Designing a nanobody against a Myxococcia translational machinery protein

Target sequence: MALHTVIWIDHSQARIFDFDDESVHEVDVEAPHRHVRSRAAVSGRKEDSSGFFHDVAEKLNADHELLITGPSDAKLGLIKHIHAHHAALVPNIVGVETVDHPSDGQIVAYAKKYFRAADRLR

Starting nanobody: QVQLVESGGGLVQPGGSLRLSCAASGFTESLLVMAWFRQAPGKEREGVSWLRLVVDSPTYVDSVKDRFTISRHNANNTVYLQMNMLKPEDTAIYYCAAGRSLRNLDNAGQYDYWGQGTQVTVSS

Predicted structure:
Amino acid sequence: MALHTVIWIDHSQARIFDFDDESVHEVDVEAPHRHVRSRAAVSGRKEDSSGFFHDVAEKLNADHELLITGPSDAKLGLIKHIHAHHAALVPNIVGVETVDHPSDGQIVAYAKKYFRAADRLR
Amino acid sequence: QVQLVESGGGLVQPGGSLRLSCAASGFTESLLVMAWFRQAPGKEREGVSWLRLVVDSPTYVDSVKDRFTISRHNANNTVYLQMNMLKPEDTAIYYCAAGRSLRNLDNAGQYDYWGQGTQVTVSS
């Protein structure tokens, strides 16, 4: 059974990997599309990403330690959303790392290295 | 490397207040948490309060809840501990700590950087 989750998230998508020593399971979440009319409707305020972050948080396993990664500030937005709306997941977030545009294999390898190092510090 | 410098300790009467400060400098961009620990004579170092830096979310141990407030001003790397209604049992050396992991935040072993400590003495 997978005990760890790594999330790679930017403003367009999230790639979620549940894994253990033997297996990896991936789930992807896409951010909603924007229309020109929708841009005008939000012109006085920032784009509302709460629906996207909600969908991501709903895919996360509350029994797993979570490493949140990404190239930019979308990962910080997800953390803030989890804190505000998914409080049960807060204790599961163990790390936040900047990772720029990895392949799926690179994300999983990075996370395996991260969690093996973190587990030795227990 | 990150350096932590505490200030604000001292001698105060029971019921008094002190404000501790911890300034972090150096390569601080990887820090996820800053915390206060304390160590009384003859005791092990124990957690007091910690602040998750991304969300400015404070946590307190039960013995200081409602008396102490941890905060950070304007998202800088200076963290404060406002200590009100001080008791003799709060007497300790107070240490600032900072870490790159959010695992087991009440455990001193999880923190990567430490200050030299500042003495707080509560005595009549």

The site on this Myxococcia protein combines helix residues (L76, I79, K80, H83, V90, P91, Y114), strand residues (E65, G95 to T98) and loop residues (I93, V94, R122). Both chains are numbered sequentially, with no antibody numbering scheme. All structures and effects here come from computer prediction, and none has been measured.

At the start, binder L32 in CDR1 rests on target G95 and V96. In CDR2, V54 meets target L76 and I79, and V55 meets I79, K80 and H83. In CDR3, L102 lies against target I93 and V94, while R103 forms salt bridges with target E65 and D119. Every substitution below is in the binder, and each mutant is built from the best design so far and compared with it.

Is predicted binding to the target worse or better with R52L/D56G?

Result: Better, and both substitutions are kept. In CDR2, R52 grazed target H83 and V90, whereas L52 grazes only H83. Position 56 has no steady contact before or after. The binder shifts, however: S30 gains a hydrogen bond to the backbone of target V96, R100 pairs backbones with target G95, and S101 settles against target V94. Binder L32, V54 and V55 lose touch with target G95, L76 and I79, respectively. The gain may come from this repositioning, though neither substitution can be credited alone.

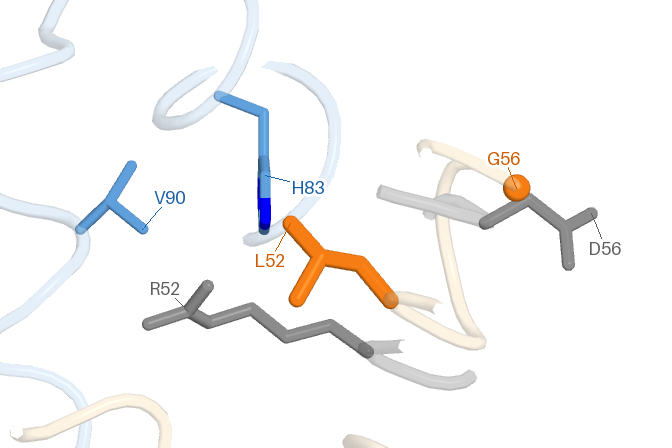
R52L/D56G near target H83 and V90, with old side chains in gray, new ones in orange and target residues in blue. Here and below, any dashes link polar atoms that lie close in one sampled model; the description keeps to bonds found in a majority of the models.

Would L32A/V55T/R100Y make the binder better?

Result: Probably not; it looks far worse, with no reliable bound arrangement. L32 covered target V96, V55 leaned on target K80 and H83, and R100 in CDR3 made a salt bridge with target E97. Alanine offers less nonpolar surface, threonine adds polarity and tyrosine removes the charge, so any of them could contribute.

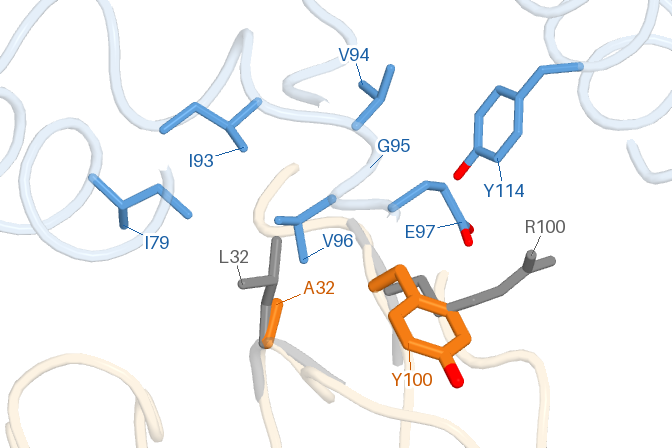
R100Y and L32A, overlaid on the earlier pose, near target I79 and V94 to E97.

How would you characterise the impact of S57A on the modelled bound state?

Result: The bound state is stabilised, and S57A joins the best design so far. S57 in CDR2 had no lasting contact, while A57 brushes target H83. A methyl group may suit the edge of this site better than a hydroxyl, but so faint a contact does not fully explain the gain.

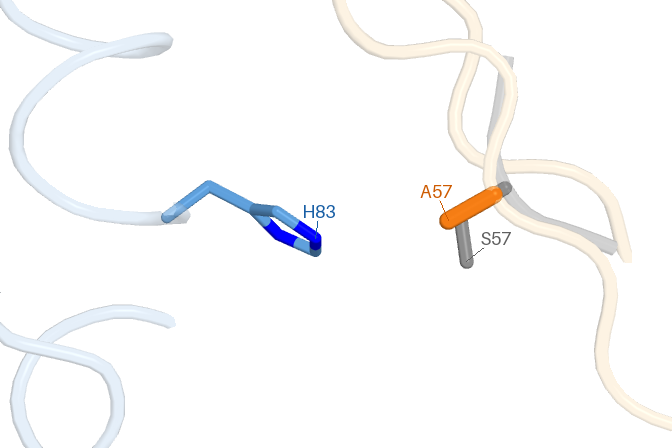
S57A beside target H83.

Does S30D/L32E raise, lower or preserve predicted binding?

Result: It lowers it sharply, and no convincing complex emerges. S30 in CDR1 hydrogen-bonded to target E97 and the backbone of V96, with L32 against that same valine. Aspartate probably repels E97, and glutamate would place a charge on a hydrophobic surface.

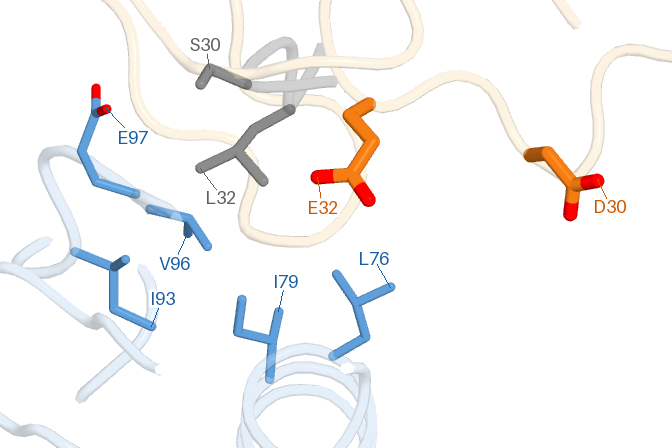
S30D/L32E with target L76, I79, I93, V96 and E97.

Is L32Y/R100K/S101V expected to make this binder stickier?

Result: No, much less sticky, and its placement becomes uncertain. L32 sat on target V96 and S101 on target V94, while R100 by now only skimmed target V94, G95, E97 and Y114. Lysine keeps the charge, but the tyrosine ring or the branched valine might crowd the strand. Their effects cannot be separated.

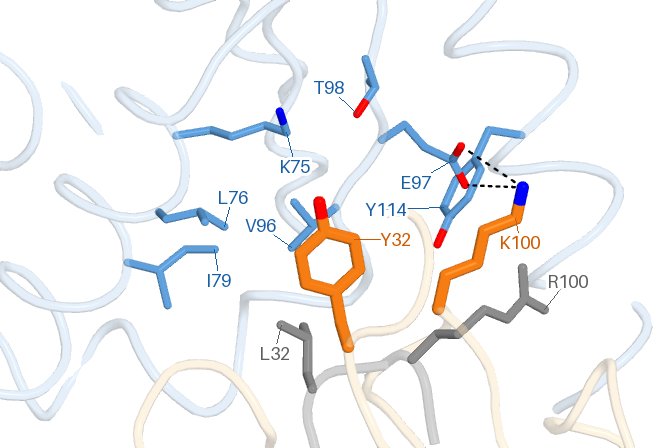
L32Y and R100K near target L76, I79, V96, E97 and Y114.

How would binding shift if the binder took on L32S/V54M/S101E?

Result: It would likely weaken greatly, with no dependable pose. Serine gives up the leucine surface that met target V96. Methionine lengthens the side chain that fitted against target I79 and K80, and glutamate brings charge beside target V94. Each could disturb nonpolar packing.

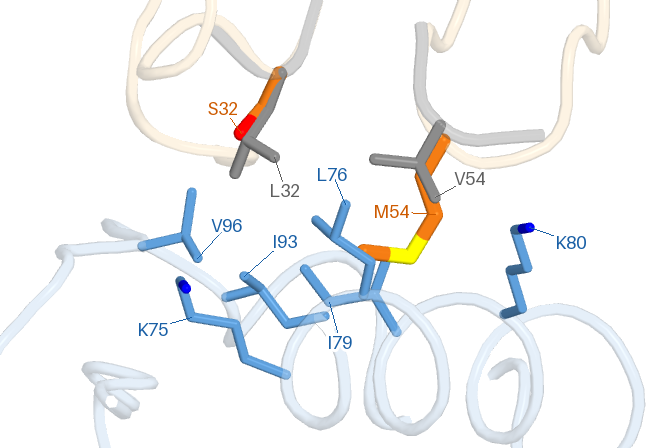
V54M and L32S, superimposed on the earlier pose, near target L76, I79, K80 and V96.

Is modelled binding worse or better with S30N/R100H/L102D?

Result: Much worse, and the binder finds no clear position. L102 nestled against target V90 and I93 and made a backbone hydrogen bond with I93. Burying aspartate there would plausibly be costly. The mutant also alters S30, which bonded to target V96 and E97, and the lightly engaged R100, so the cause remains open.

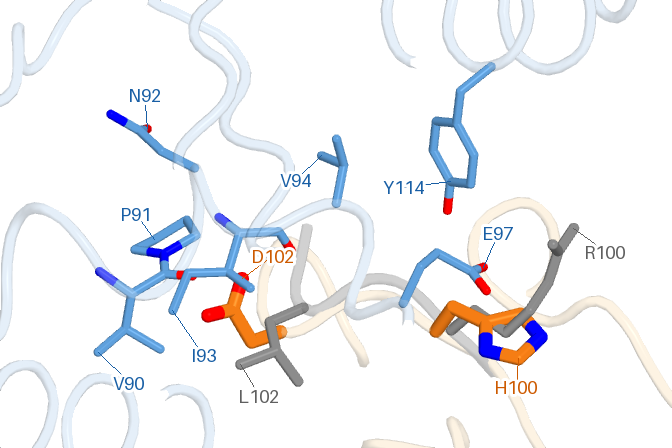
L102D and R100H, placed on the earlier pose, near target V90, I93, V94 and E97.

Would V55Y improve the binder?

Result: Probably not; it looks far worse, and the prediction no longer settles on a complex. V55 lay against K80 and H83 on the target helix. This substitution stands alone, so the loss belongs to position 55. A large aromatic ring probably cannot fit where the compact valine did.

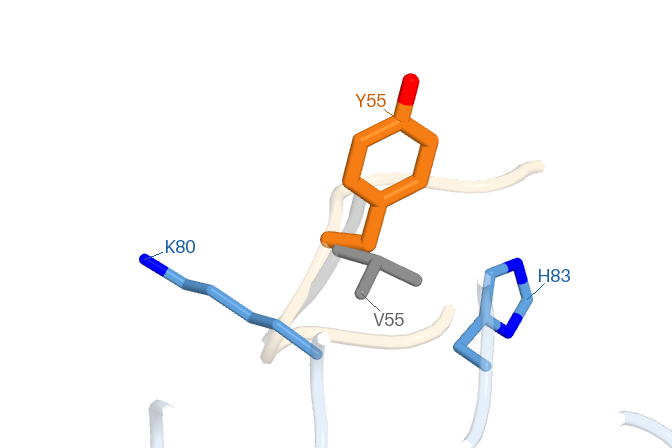
V55Y, overlaid on the earlier pose, beside target K80 and H83.

What does V55Y/L102I do to the predicted bound state?

Result: It strongly destabilises it, again leaving no trustworthy pose. Isoleucine keeps a hydrophobic side chain where L102 met target V90 and I93, although it branches closer to the backbone. Since V55Y at target K80 and H83 causes a large loss by itself, this mutant says little about L102I.

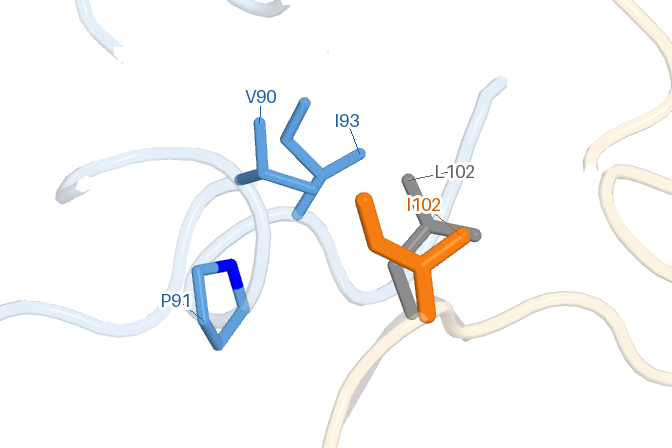
L102I, set on the earlier pose, near target V90, P91 and I93.

Is R100G/L102T/R103A predicted to raise, lower or preserve binding?

Result: It lowers it steeply, with no well-defined complex. Alanine cannot make the salt bridge that R103 formed with target E65, and threonine offers target V90 and I93 less hydrophobic surface. Glycine at 100 may also loosen CDR3. Removing the positive charge of R103 from beside target R122 evidently does not compensate.

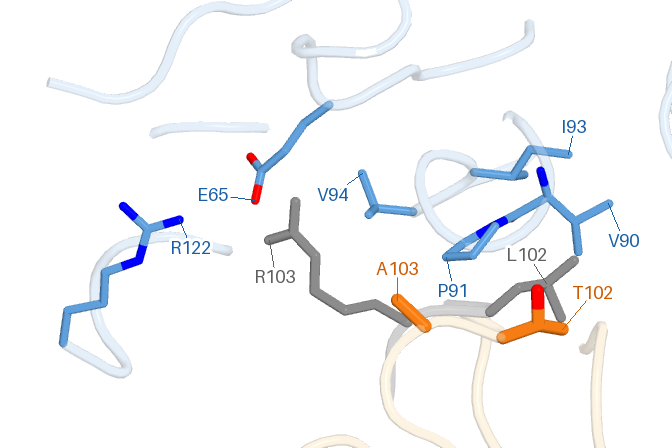
L102T and R103A, superimposed on the earlier pose, near target E65, V90, I93 and R122.

Does S30M/L52H/V54G make the binder stickier in the model?

Result: No, far less sticky, and where it sits is unresolved. Methionine lacks the hydroxyl that S30 offered to target V96 and E97, while glycine removes the side chain that met target I79 and K80. These seem likelier causes than the change at L52, which only grazed target H83, but none is tested alone.

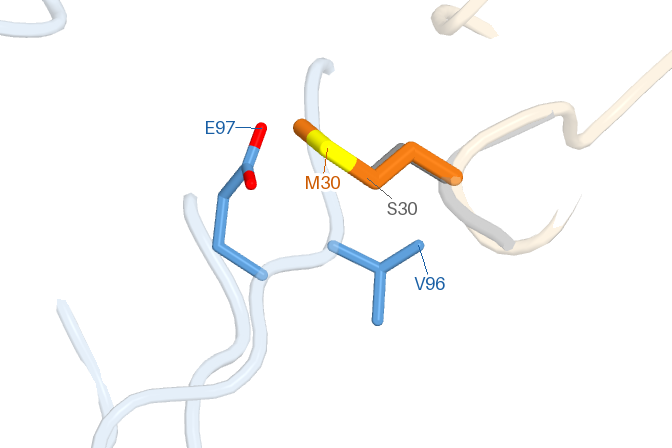
S30M, placed on the earlier pose, beside target V96 and E97.

How would binding change with S30Y/V54A/L102Y?

Result: It would probably become much weaker, with no credible pose. Tyrosines replace both the small serine at target V96 and E97 and the leucine at target V90 and I93. Alanine meanwhile reaches less far toward target I79 and K80. Crowding, lost packing or both could be responsible.

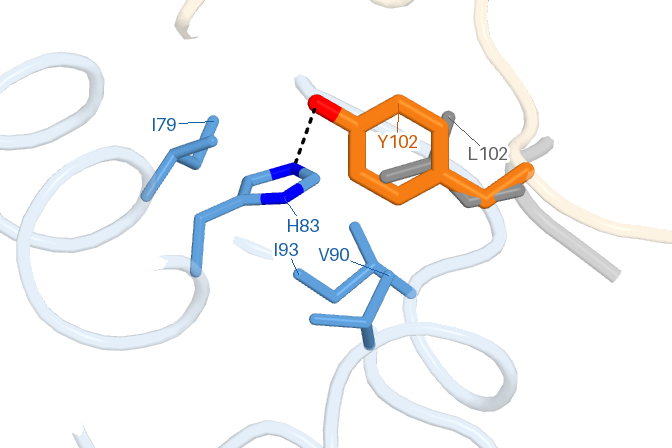
L102Y among target I79, H83, V90 and I93.

Is computed binding worse or better with L52I/Q110E/D112N?

Result: Better, and all three substitutions are carried forward. I52 touches target H83 as lightly as L52 did. Positions 110 and 112 in CDR3 have no persistent target contact in either form, and the net charge is unchanged. The contacts do not explain the gain; an effect on loop shape is one possibility.

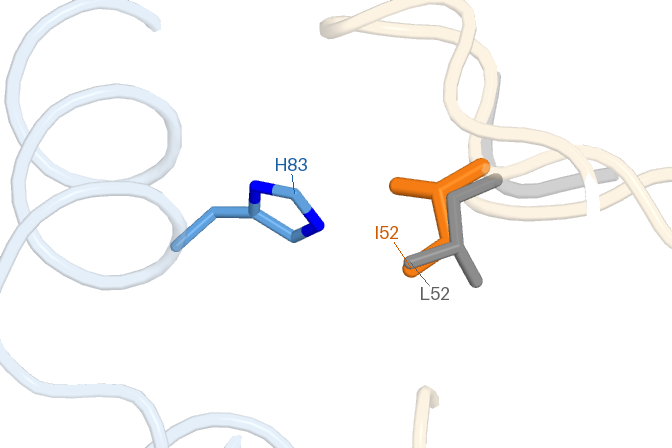
L52I next to target H83.

Would M34V/D106T make for a better binder?

Result: Probably not; it looks about the same, and the best design so far stays. Neither position 34 in CDR1 nor position 106 in CDR3 engages the target steadily before or after, which fits the lack of effect.

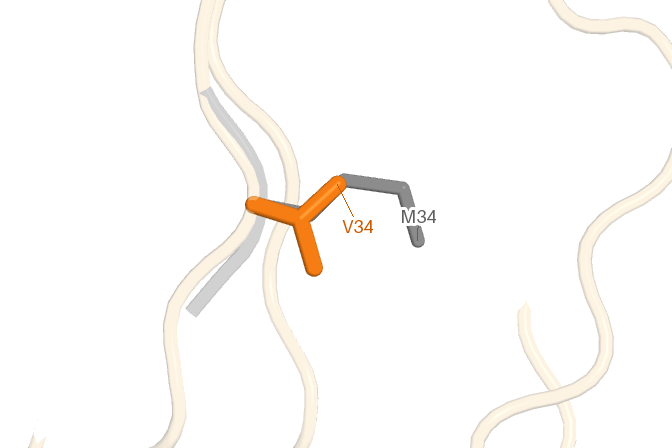
M34V, with no target residue close enough to be drawn.

How does S30R/V55I affect the modelled bound state?

Result: It is greatly destabilised, despite some new contacts. R30 forms a salt bridge with target E97 but loses the serine's hydrogen bond to the V96 backbone. I55 adds target I79 to its contacts with K80 and H83, while neighbouring binder V54 loses K80. The larger side chains may gain their contacts at the expense of the overall fit.

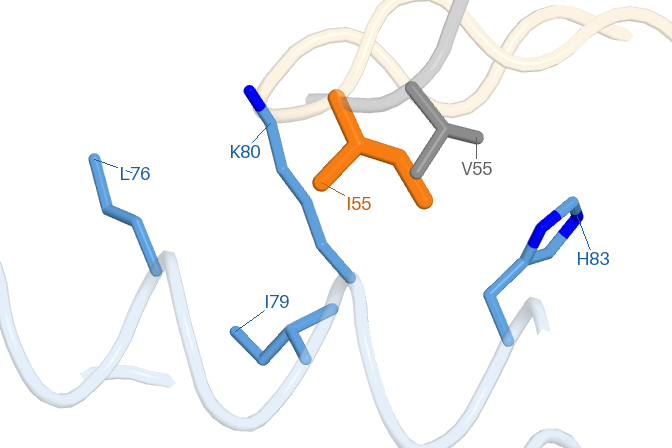
V55I against target L76, I79, K80 and H83.

Does L32M/V55T/L102M raise, lower or preserve expected binding?

Result: It lowers it substantially, although each new residue keeps the same partners. M32 meets target V96, T55 meets K80 and H83, and M102 meets V90 and I93 with its backbone bond intact. Binder S30 does lose its hydrogen bond to target E97. The contacts explain little of so large a drop; flexible methionines and a polar threonine may pack less well.

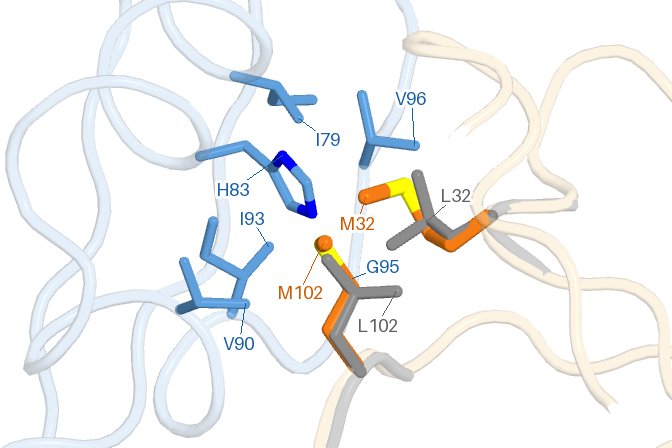
L102M and L32M near target I79, V90, I93 and V96.

Is E29K/L32F predicted to make the binder stickier?

Result: No, much less sticky, and no firm pose is found. E29 in CDR1 only skimmed target V96 and T98, while L32 pressed on V96. Phenylalanine remains hydrophobic but may be the wrong shape for this spot. The charge reversal at 29 could also contribute.

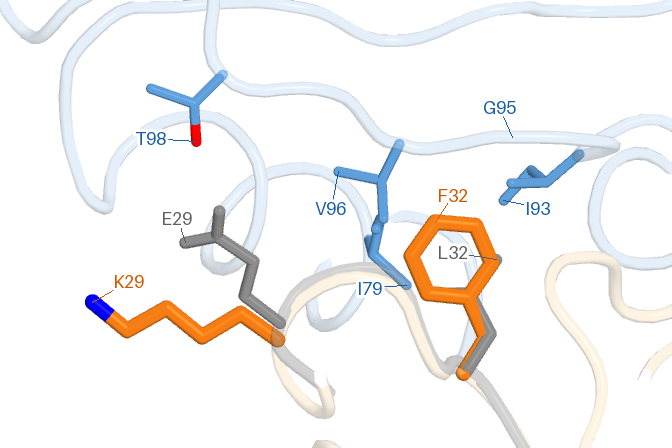
E29K/L32F, overlaid on the earlier pose, near target I79, I93, V96 and T98.

How would binding shift with S30H/R103W?

Result: It would likely weaken a great deal. H30 only brushes target V96 and E97, where serine made hydrogen bonds. W103 lies against target P91 and avoids the charge repulsion with target R122, but gives up the salt bridge to E65. The new packing apparently cannot make up for the lost polar interactions.

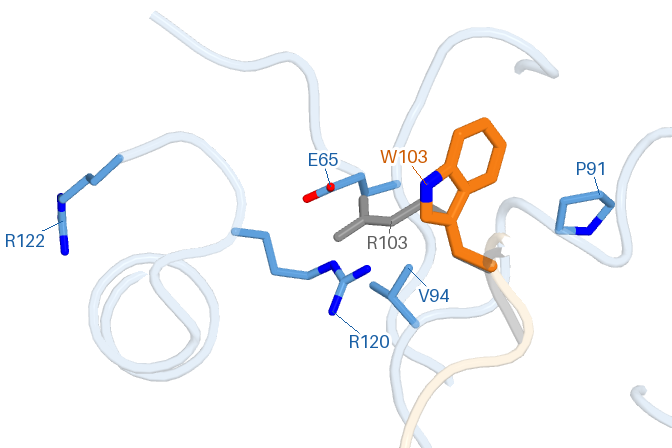
R103W with target E65, P91, V94 and R122.

The best design overall comes from the L52I/Q110E/D112N mutant and differs from the start by R52I/D56G/S57A/Q110E/D112N. It is predicted to bind far better than the starting nanobody, with a confidently modelled interface.

Final sequence: QVQLVESGGGLVQPGGSLRLSCAASGFTESLLVMAWFRQAPGKEREGVSWLILVVGAPTYVDSVKDRFTISRHNANNTVYLQMNMLKPEDTAIYYCAAGRSLRNLDNAGEYNYWGQGTQVTVSS

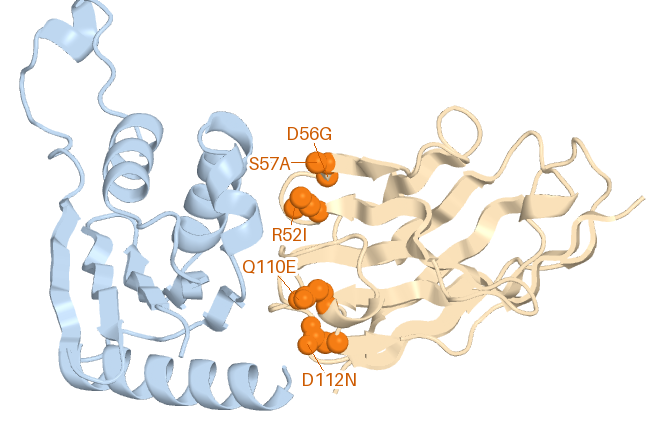
The final complex, with the target in pale blue, the binder in pale orange and side chains that differ from the start as orange spheres.

What does this target want from a binder? The predictions favor a small hydrogen-bonding serine at binder position 30, facing target E97 and the V96 backbone, with leucine at 32 covering V96. They favor compact valines at 54 and 55 along the target helix that carries L76, I79, K80 and H83. In CDR3, they favor serine at 101 against target V94, leucine at 102 packing against target V90 and I93 with a backbone bond to I93, and arginine at 103 paired with target E65.

Every mutant that alters one of these positions is predicted to bind far worse, though only V55Y isolates a single cause. The predictions argue against bulky rings in these places, charges on the hydrophobic patches and trimming away the packing side chains, and even conservative swaps call for caution. The modelled gains come from residues at or beyond the rim of the interface: aliphatic side chains at 52 and 57 near target H83, together with G56, E110 and N112, of which only A57 is shown to help by itself.